# Editing a minibinder against a mycobacterial Rieske protein

The target was a Rieske (2Fe-2S) protein from Mycobacteriaceae: MQIVSTPHRPDEGAMSTAASTVGDEWAIPLGAADVLARHKRCVIEADGFEFLVIFHRKRFTVVENRCPHIGAKLADARISRRGLTCSLHAHRYSLVDGTFLSAPSYVADRNRRLTLFSTRVVEGCLYAVLDRAPLGAREQQ

The starting design was a minibinder of 69 residues: MSPNELIEEAERLGRKLTKKEARKFARKFRKLLRKQLKRDGKLRVRVKGIKVRMNSVEAMVEYVLHFLQ

Modelled complex:
């Protein structure tokens, strides 16, 4: 169990970890929620993660910035009602649960999905919630 | 001077910027971001260990000031 006071993973010099605990969960700060909501979309890298942060239809959706097909970056993906269409091959995935929705041609592996992160807003800051302690913090165990 | 160098200078203070300091920072930062946007077609900075990419100078100013004020 990661303790709130447990230090970040040290680096060879001055590398710091952005992750901390929010309640009982490890989380990475993404920035001011109102700023992120006004500007709709950005790419944020922290603690070895690369996030695409989307504000659409009054909701934040935070996904790994990697298309499940072959890893294309999603910063230029098209957002529709509930889906995200990768700009490279136009595979479309659900923004609700990450499931594959469609492609313009036949696709053998429809089981691939976007990686979604749960979010929290605490004191005006948006966080990506992690499913376990980040690598640096796990070194302490 | 780059946008990241200005951010690093502000971070070395070890404290939040005052309102006056934030205004001065924002003025200089905007100029540097405009140069970066013109040169690279995109804006990329690091603040508090977080790398961020945006396509709007004002968005980036607002974003970075959240961490420095």
């Amino acid at each position: 169990m990661q303790i709130v006071s447990t230090p970040h993973r040290p680096d060879e010099g001055a590398m710091s970890t952005a992750a901390s605990t929010v309640g009982d969960e490890w989380a990475i700060p993404l920035g001011a929620a109102d700023v992120l909501a006004r500007h709709k979309r950005c790419v944020i890298e922290a603690d070895g993660f690369e996030f695409l942060v989307i504000f659409h239809r009054k909701r934040f959706t935070v996904v790994e910035n990697r298309c499940p097909h072959i890893g294309a970056k999603l910063a230029d993906a098209r957002i529709s009602r509930r889906g995200l269409t990768c700009s490279l091959h136009a595979h479309r995935y659900s923004l609700v649960d990450g499931t594959f929705l469609s492609a313009p041609s036949y696709v053998a592996d429809r089981n691939r999905r976007l990686t979604l992160f749960s979010t929290r807003v605490v004191e005006g800051c948006l966080y990506a919630v992690l499913d376990r302690a980040p690598l640096g913090a796990r070194e302490q165990q | 001077m780059s946008p990241n160098e200005l951010i690093e200078e502000a971070e070395r203070l070890g404290r939040k910027l005052t309102k006056k300091e934030a205004r001065k920072f924002a003025r200089k930062f905007r100029k540097l971001l405009r140069k970066q946007l013109k040169r690279d077609g995109k804006l990329r900075v690091r603040v508090k260990g977080i790398k961020v990419r945006m396509n709007s100078v004002e968005a980036m100013v607002e974003y970075v000031l959240h961490f420095l004020q």

Let us begin with the site, which had two neighbouring parts. One was a target strand running from Cys42 to Ala46. The binder's second strand lay alongside it, with binder Lys51 and Arg53 making backbone hydrogen bonds to target Glu45 and Val43. Around these bonds, binder Ile50 rested against target Ala18 and Pro29, Val52 against Ile44, and Met54 against Cys42.

The other part ran from target Leu30 into a helix bearing Val35, Leu36, Arg38 and His39, and it received the binder's third helix. Binder Ala59 touched His39, while Glu62 met Val35, formed a salt bridge with Arg38 and hydrogen-bonded to His39. Binder Tyr63 hydrogen-bonded to the Leu30 backbone, and nearby His66 and Phe67 covered target Gly31.

All the structures and outcomes here came from computation, and none was measured in an experiment. Each mutant was made from, and compared with, the best design so far, which we will call the reference.

## 1. M1P and R53E

With M1P and R53E, the mutant ranked higher and became the reference. Binder position 1, in a loop, had no lasting contact with the target as either residue. On the strand, Glu53 kept the backbone bond to target Val43 but lost the arginine's packing against it. These contacts did not explain the gain, and neither edit can be credited alone.

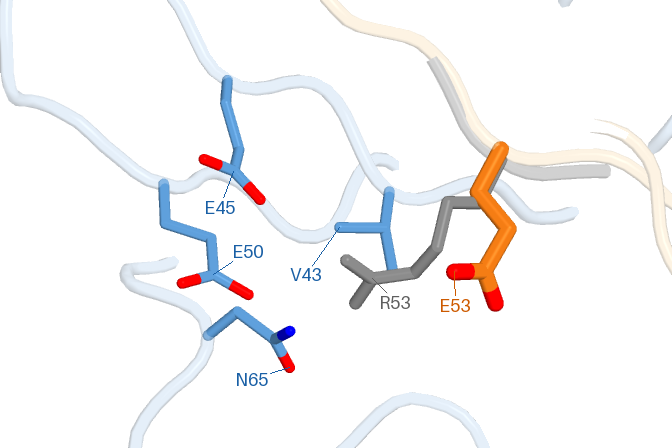
R53E near target Val43 and Glu45, with the old side chain in gray, the new one in orange and target residues in blue. Each close-up shows one of several predicted models, with close polar atoms joined by dashes; a bond that most other predictions lack is treated as absent in the text.

## 2. I50S and E53W

The pair I50S and E53W ranked far lower. Binder Ile50 had leaned on target Ala18 and Pro29, and Glu53 had paired with Val43, but the mutant could not be placed reliably on the target. A small, polar serine may have covered that nonpolar patch poorly, although the bulky tryptophan could also have been responsible.

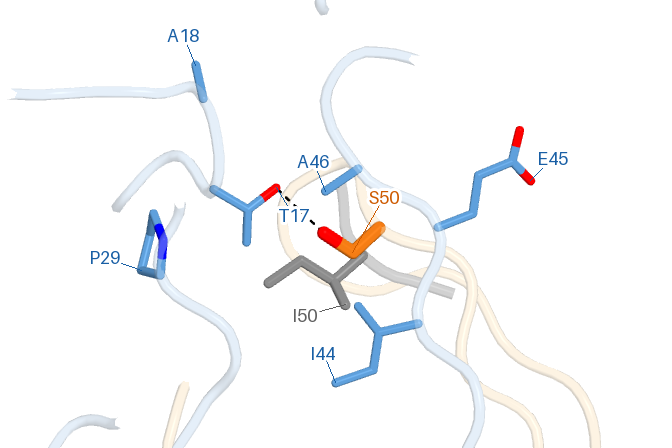
I50S beside target Ala18, Pro29 and Ile44.

## 3. I50R and E62F

Combining I50R with E62F sent the design far lower in rank, and its position on the target became uncertain. Arginine brought a charge to where binder Ile50 had met nonpolar residues. Phenylalanine, meanwhile, could not reproduce the salt bridge from binder Glu62 to target Arg38. The cost of each change remained unresolved.

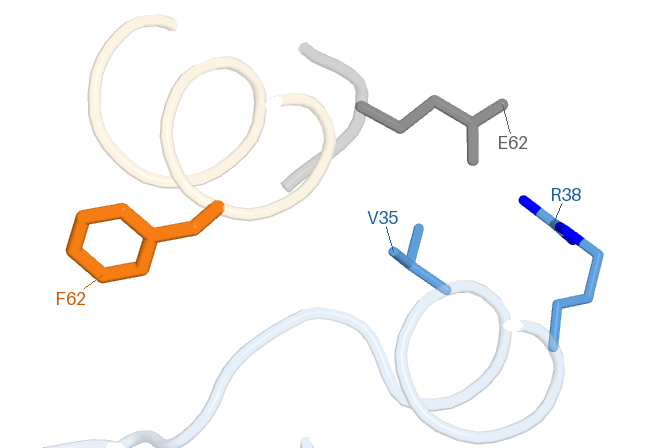
E62F with target Val35 and Arg38, the mutant overlaid on the reference pose.

## 4. K48V and I50H

Next came K48V and I50H, which ranked far lower. No dependable arrangement of the complex emerged. Binder Lys48 had sat in a loop without steady target contact, so suspicion fell more naturally on position 50, where a polar ring replaced the hydrocarbon facing target Ala18 and Pro29. An effect of valine on the loop was also possible.

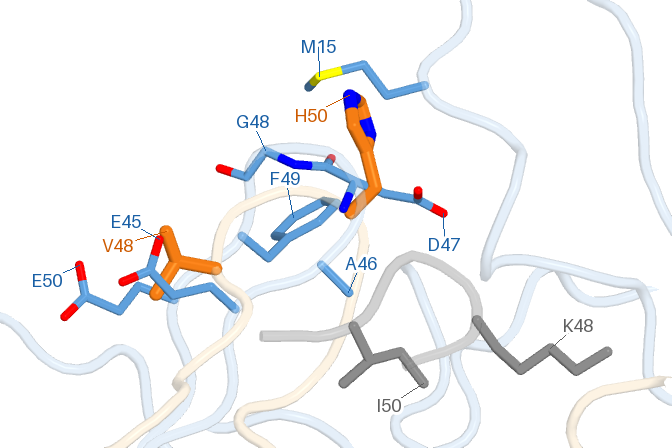
I50H and K48V superimposed on the reference pose, with target Met15 and Glu45 through Glu50.

## 5. A59Y and E62P

The mutant carrying A59Y and E62P ranked higher, and both edits were carried forward. Here we saw a trade within the binder's third helix. Ala59 had reached only target His39, whereas Tyr59 spread across Val35, Arg38 and His39. Pro62 stayed against target Val35 but gave up the salt bridge to Arg38.

Elsewhere, binder Asn55 gained hydrogen bonding to target His39, while Met54 lost touch with target Cys42, and Tyr63 with Ile44. Proline often strains a helix, so the fuller engagement around His39 may have outweighed several costs, though proline itself could have helped the interface settle differently.

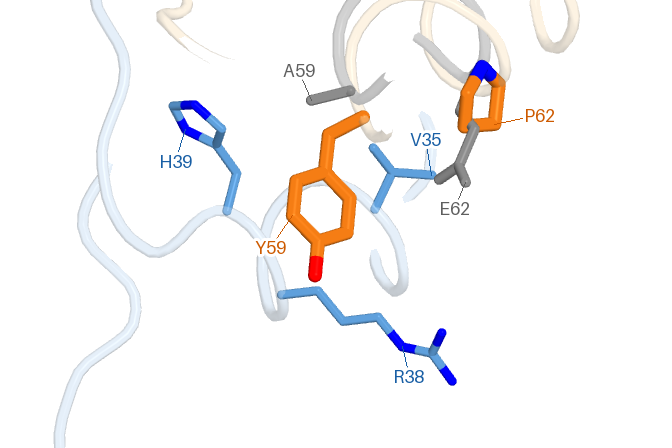
A59Y and E62P facing target Val35, Arg38 and His39.

## 6. N55E and S56D

Together, N55E and S56D ranked far lower than the new reference. Binder Asn55 had hydrogen-bonded to target His39, but Glu55 only grazed it. Position 56 made marginal contact with that histidine both before and after. The lost hydrogen bonding was a likely cause, and adjacent negative charges may also have disturbed the binder's loop.

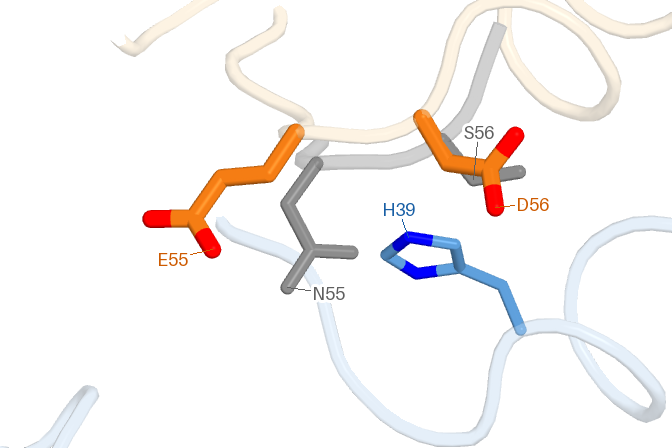
N55E and S56D next to target His39.

## 7. I50M and Y59F

With I50M and Y59F, the design fell far lower. In the reference, binder Ile50 touched target Pro29 and Tyr59 lay across the target helix; the mutant had no trustworthy placement. Both edits were chemically mild, one exchanging a branched chain for a flexible one and the other removing a hydroxyl. The contacts did not account for so large a drop.

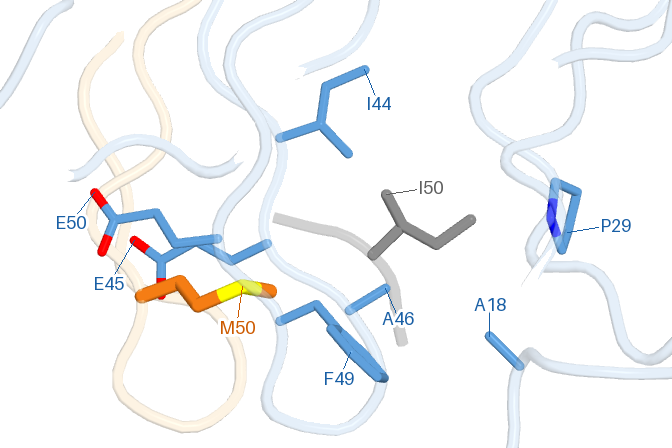
I50M among target Ala18, Pro29 and Ile44, overlaid on the reference pose.

## 8. S56A and Y59K

S56A with Y59K ranked far lower, and the model could not settle the binder on the site. Binder Ser56 had hardly reached target His39, while Tyr59 had covered Val35, Arg38 and His39. Lysine removed that ring and would have put a positive charge near Arg38, so repulsion was a plausible contributor.

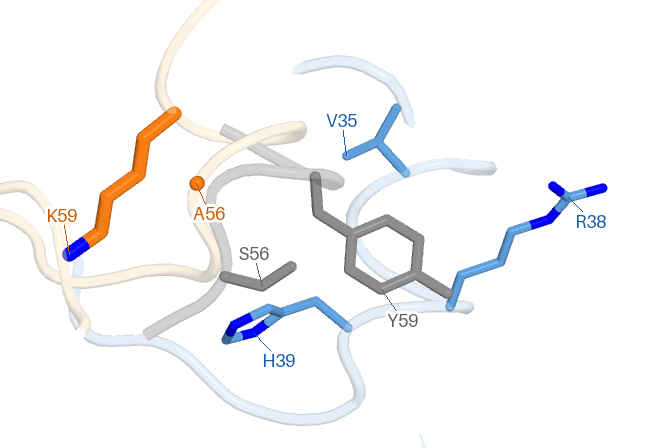
Y59K and S56A in the reference pose, with target Val35, Arg38 and His39.

## 9. E53L and M54E

The strand edits E53L and M54E gave a far lower ranking. Binder Glu53 had bonded to the backbone of target Val43, and Met54 had rested on His39, but the new contacts could not be read reliably. Leucine can make the same backbone bond, so the trouble may have been a charge replacing the nonpolar methionine, although the edits were not separated.

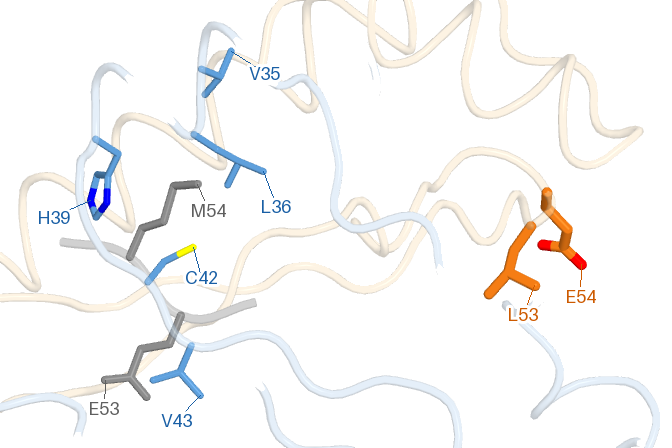
M54E and E53L laid onto the reference pose, near target His39, Cys42 and Val43.

## 10. Y63F and F67V

Introducing Y63F and F67V left the mutant ranked far lower, without a well-defined complex. Binder Tyr63 had nestled among target Leu30, Gly31, Val35 and Leu36 while hydrogen-bonding to the Leu30 backbone. Phenylalanine kept the ring but lacked the hydroxyl. At binder position 67, valine offered less surface to lay over target Gly31. Either loss could have mattered.

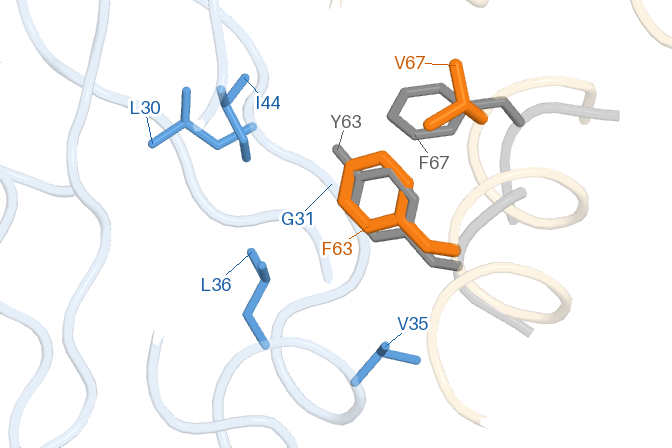
Y63F and F67V with target Leu30, Gly31, Val35 and Leu36.

## 11. E53W and S56N

The combination of E53W and S56N ranked far lower, and its docking was uncertain. Binder Glu53 had met target Val43 through the backbone, and Ser56 had only skimmed His39, so lost side-chain contacts offered little explanation. Tryptophan at 53 had now appeared in two steep drops, suggesting a poor fit without proving one.

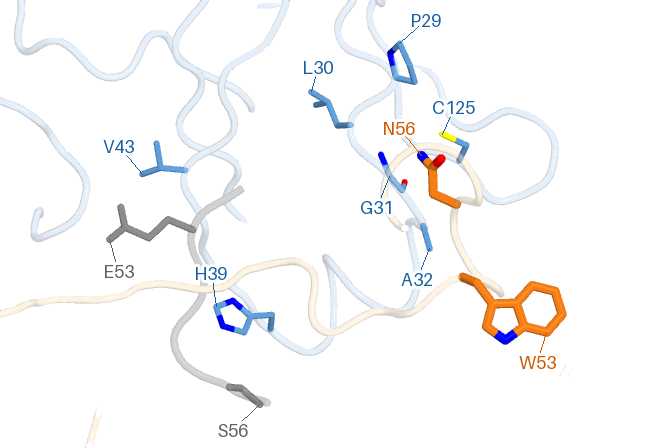
E53W and S56N superimposed on the reference pose, with target residues including His39 and Val43.

## 12. K51Q and Y59D

K51Q and Y59D moved the design higher, making this mutant the reference. Binder Gln51 retained the backbone bond and packing with target Glu45 and added a hydrogen bond to it. Asp59 gave up the tyrosine's contact with target Val35, stayed against His39 and formed a salt bridge with Arg38. Binder Met54 also regained target Cys42.

Notice that Arg38 once again had an acidic partner, now supplied from binder position 59 instead of 62. That pairing may have helped, as may the glutamine's new bond.

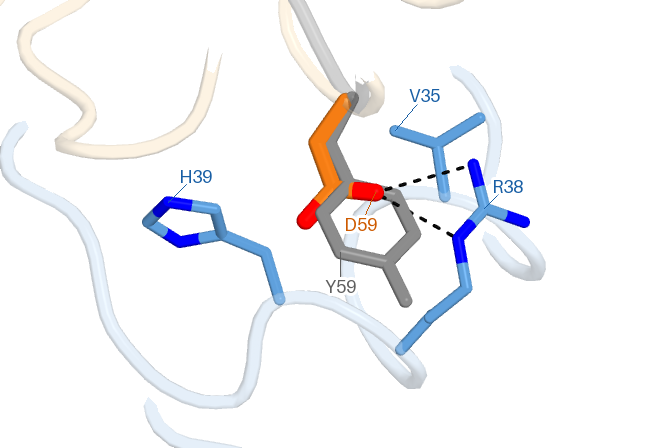
Y59D opposite target Val35, Arg38 and His39.

## 13. M54F and D59K

The mutant with M54F and D59K ranked far lower and could not be positioned with confidence. Lysine reversed the charge that had paired with target Arg38, probably turning attraction into repulsion. At the same time, a rigid ring replaced binder Met54, whose flexible chain had fitted against target His39 and Cys42.

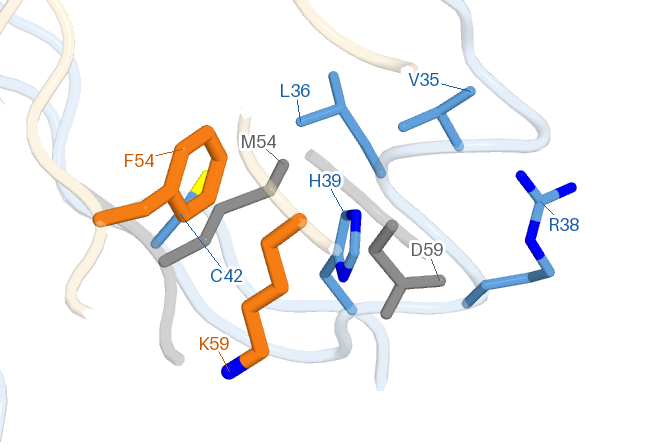
M54F and D59K beside target Arg38, His39 and Cys42.

## 14. M54F and S56D

Paired with S56D, M54F again ranked far lower. No reliable complex was predicted, even though binder Asp59 was retained. This strengthened the suspicion that phenylalanine did not suit the space by target His39 and Cys42. However, Asp56 had also featured in the drop of mutant 6, so it could not be cleared.

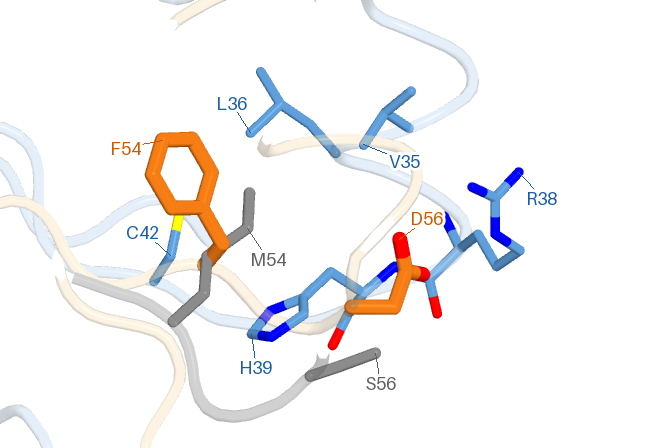
M54F and S56D overlaid on the reference pose, near target Leu36, His39 and Cys42.

## 15. I50F and S56N

A far lower ranking followed I50F and S56N. Binder Ile50 had touched just target Pro29, whereas Phe50 also reached Ala18, Ile28, Ile44 and Ala46. Asn56, like the serine before it, merely brushed target His39. Wider contact thus came with a worse outcome, which the contacts themselves did not explain.

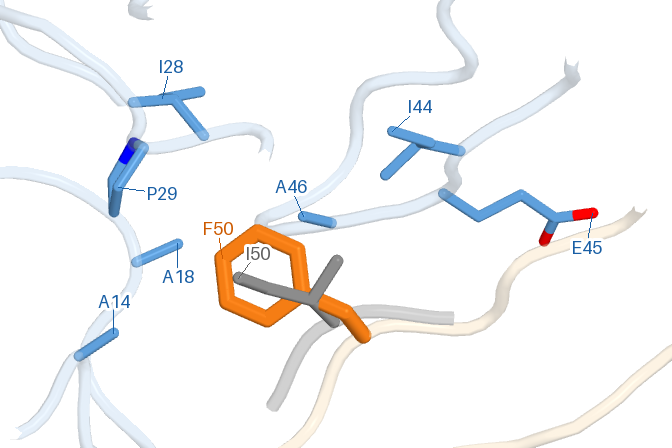
I50F among target Ala18, Ile28, Pro29, Ile44 and Ala46.

## 16. E53M and D59E

E53M and D59E ranked far lower, leaving the binder's placement in doubt. Glutamate preserved the charge of binder Asp59, but its extra length may have spoiled the fit against target Arg38 and His39. Alternatively, replacing binder Glu53 opposite target Val43 may have mattered in a way that its backbone contact did not reveal.

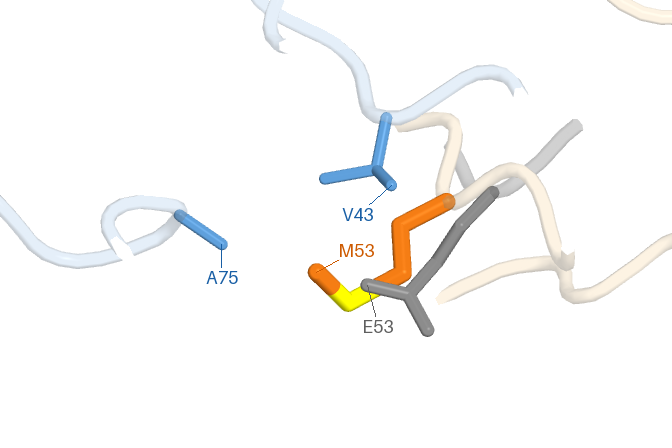
E53M in the reference pose, with target Val43 and Ala75.

## 17. Q51K and H66F

With Q51K and H66F, the mutant ranked about level with the reference, which stayed in place. Binder Lys51 kept its backbone bond and packing with target Glu45 but lost the glutamine's additional hydrogen bond. Phe66 covered target Gly31 and Ala32, as histidine had, and extended to Gly124 and Cys125. The edits may have offset each other, or both may have mattered little.

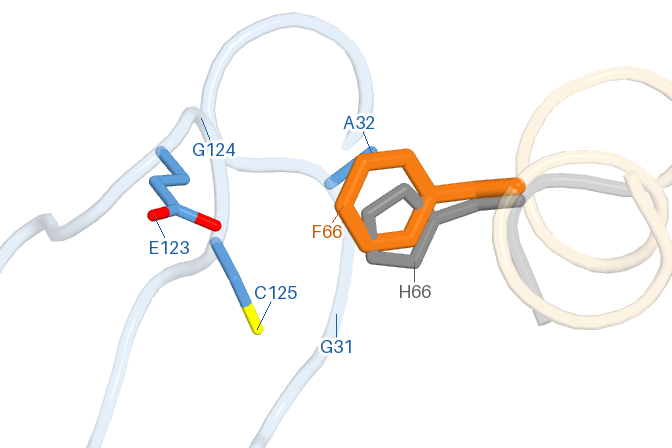
H66F beside target Gly31, Ala32, Gly124 and Cys125.

## The resulting design and what the target wants

The best design overall was mutant 12: PSPNELIEEAERLGRKLTKKEARKFARKFRKLLRKQLKRDGKLRVRVKGIQVEMNSVEDMVPYVLHFLQ

It differed from the start by M1P, K51Q, R53E, A59D and E62P. It ranked far higher than the starting design, and its interface was predicted with confidence.

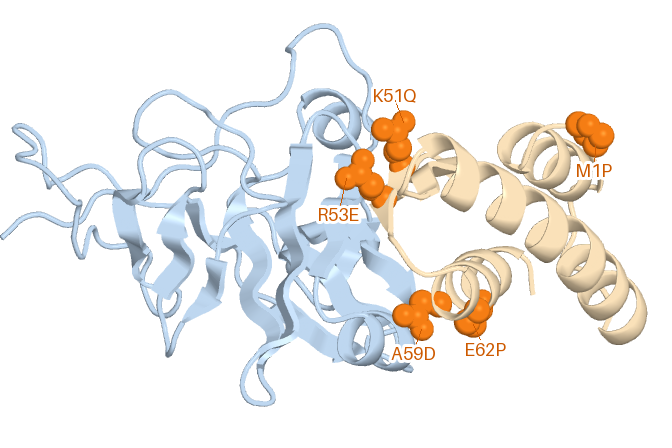
The whole final complex, with the target in pale blue, the binder in pale orange and the side chains that differ from the start as orange spheres.

What should we take away? Because edits came in pairs, preferences at single positions remain inferences. The predictions favored a binder strand whose backbone paired with target Glu45 and Val43 through positions 51 and 53, with glutamine or lysine at 51 and glutamate at 53. Nonpolar side chains completed that strand's fit: Ile50 on target Pro29, Val52 on Ile44, and Met54 on His39 and Cys42.

Around the target helix, they favored binder Asn55 for hydrogen bonding to His39 and a short acid at 59 for Arg38, although tyrosine also served there. Proline was accepted at binder position 62, against target Val35. Binder Tyr63 supplied a ring and a hydrogen bond at target Leu30, while histidine or phenylalanine at 66, together with Phe67, covered target Gly31.

The predictions disfavored mutants that replaced binder Ile50, Met54 or Asn55, put large hydrophobic residues at 53, placed lysine at 59, or trimmed Tyr63 and Phe67 together. Every mutant that altered Ser56 also fell, despite its faint contact. Overall, they favored a paired strand, modest nonpolar side chains along it, and polar partners for target Arg38 and His39.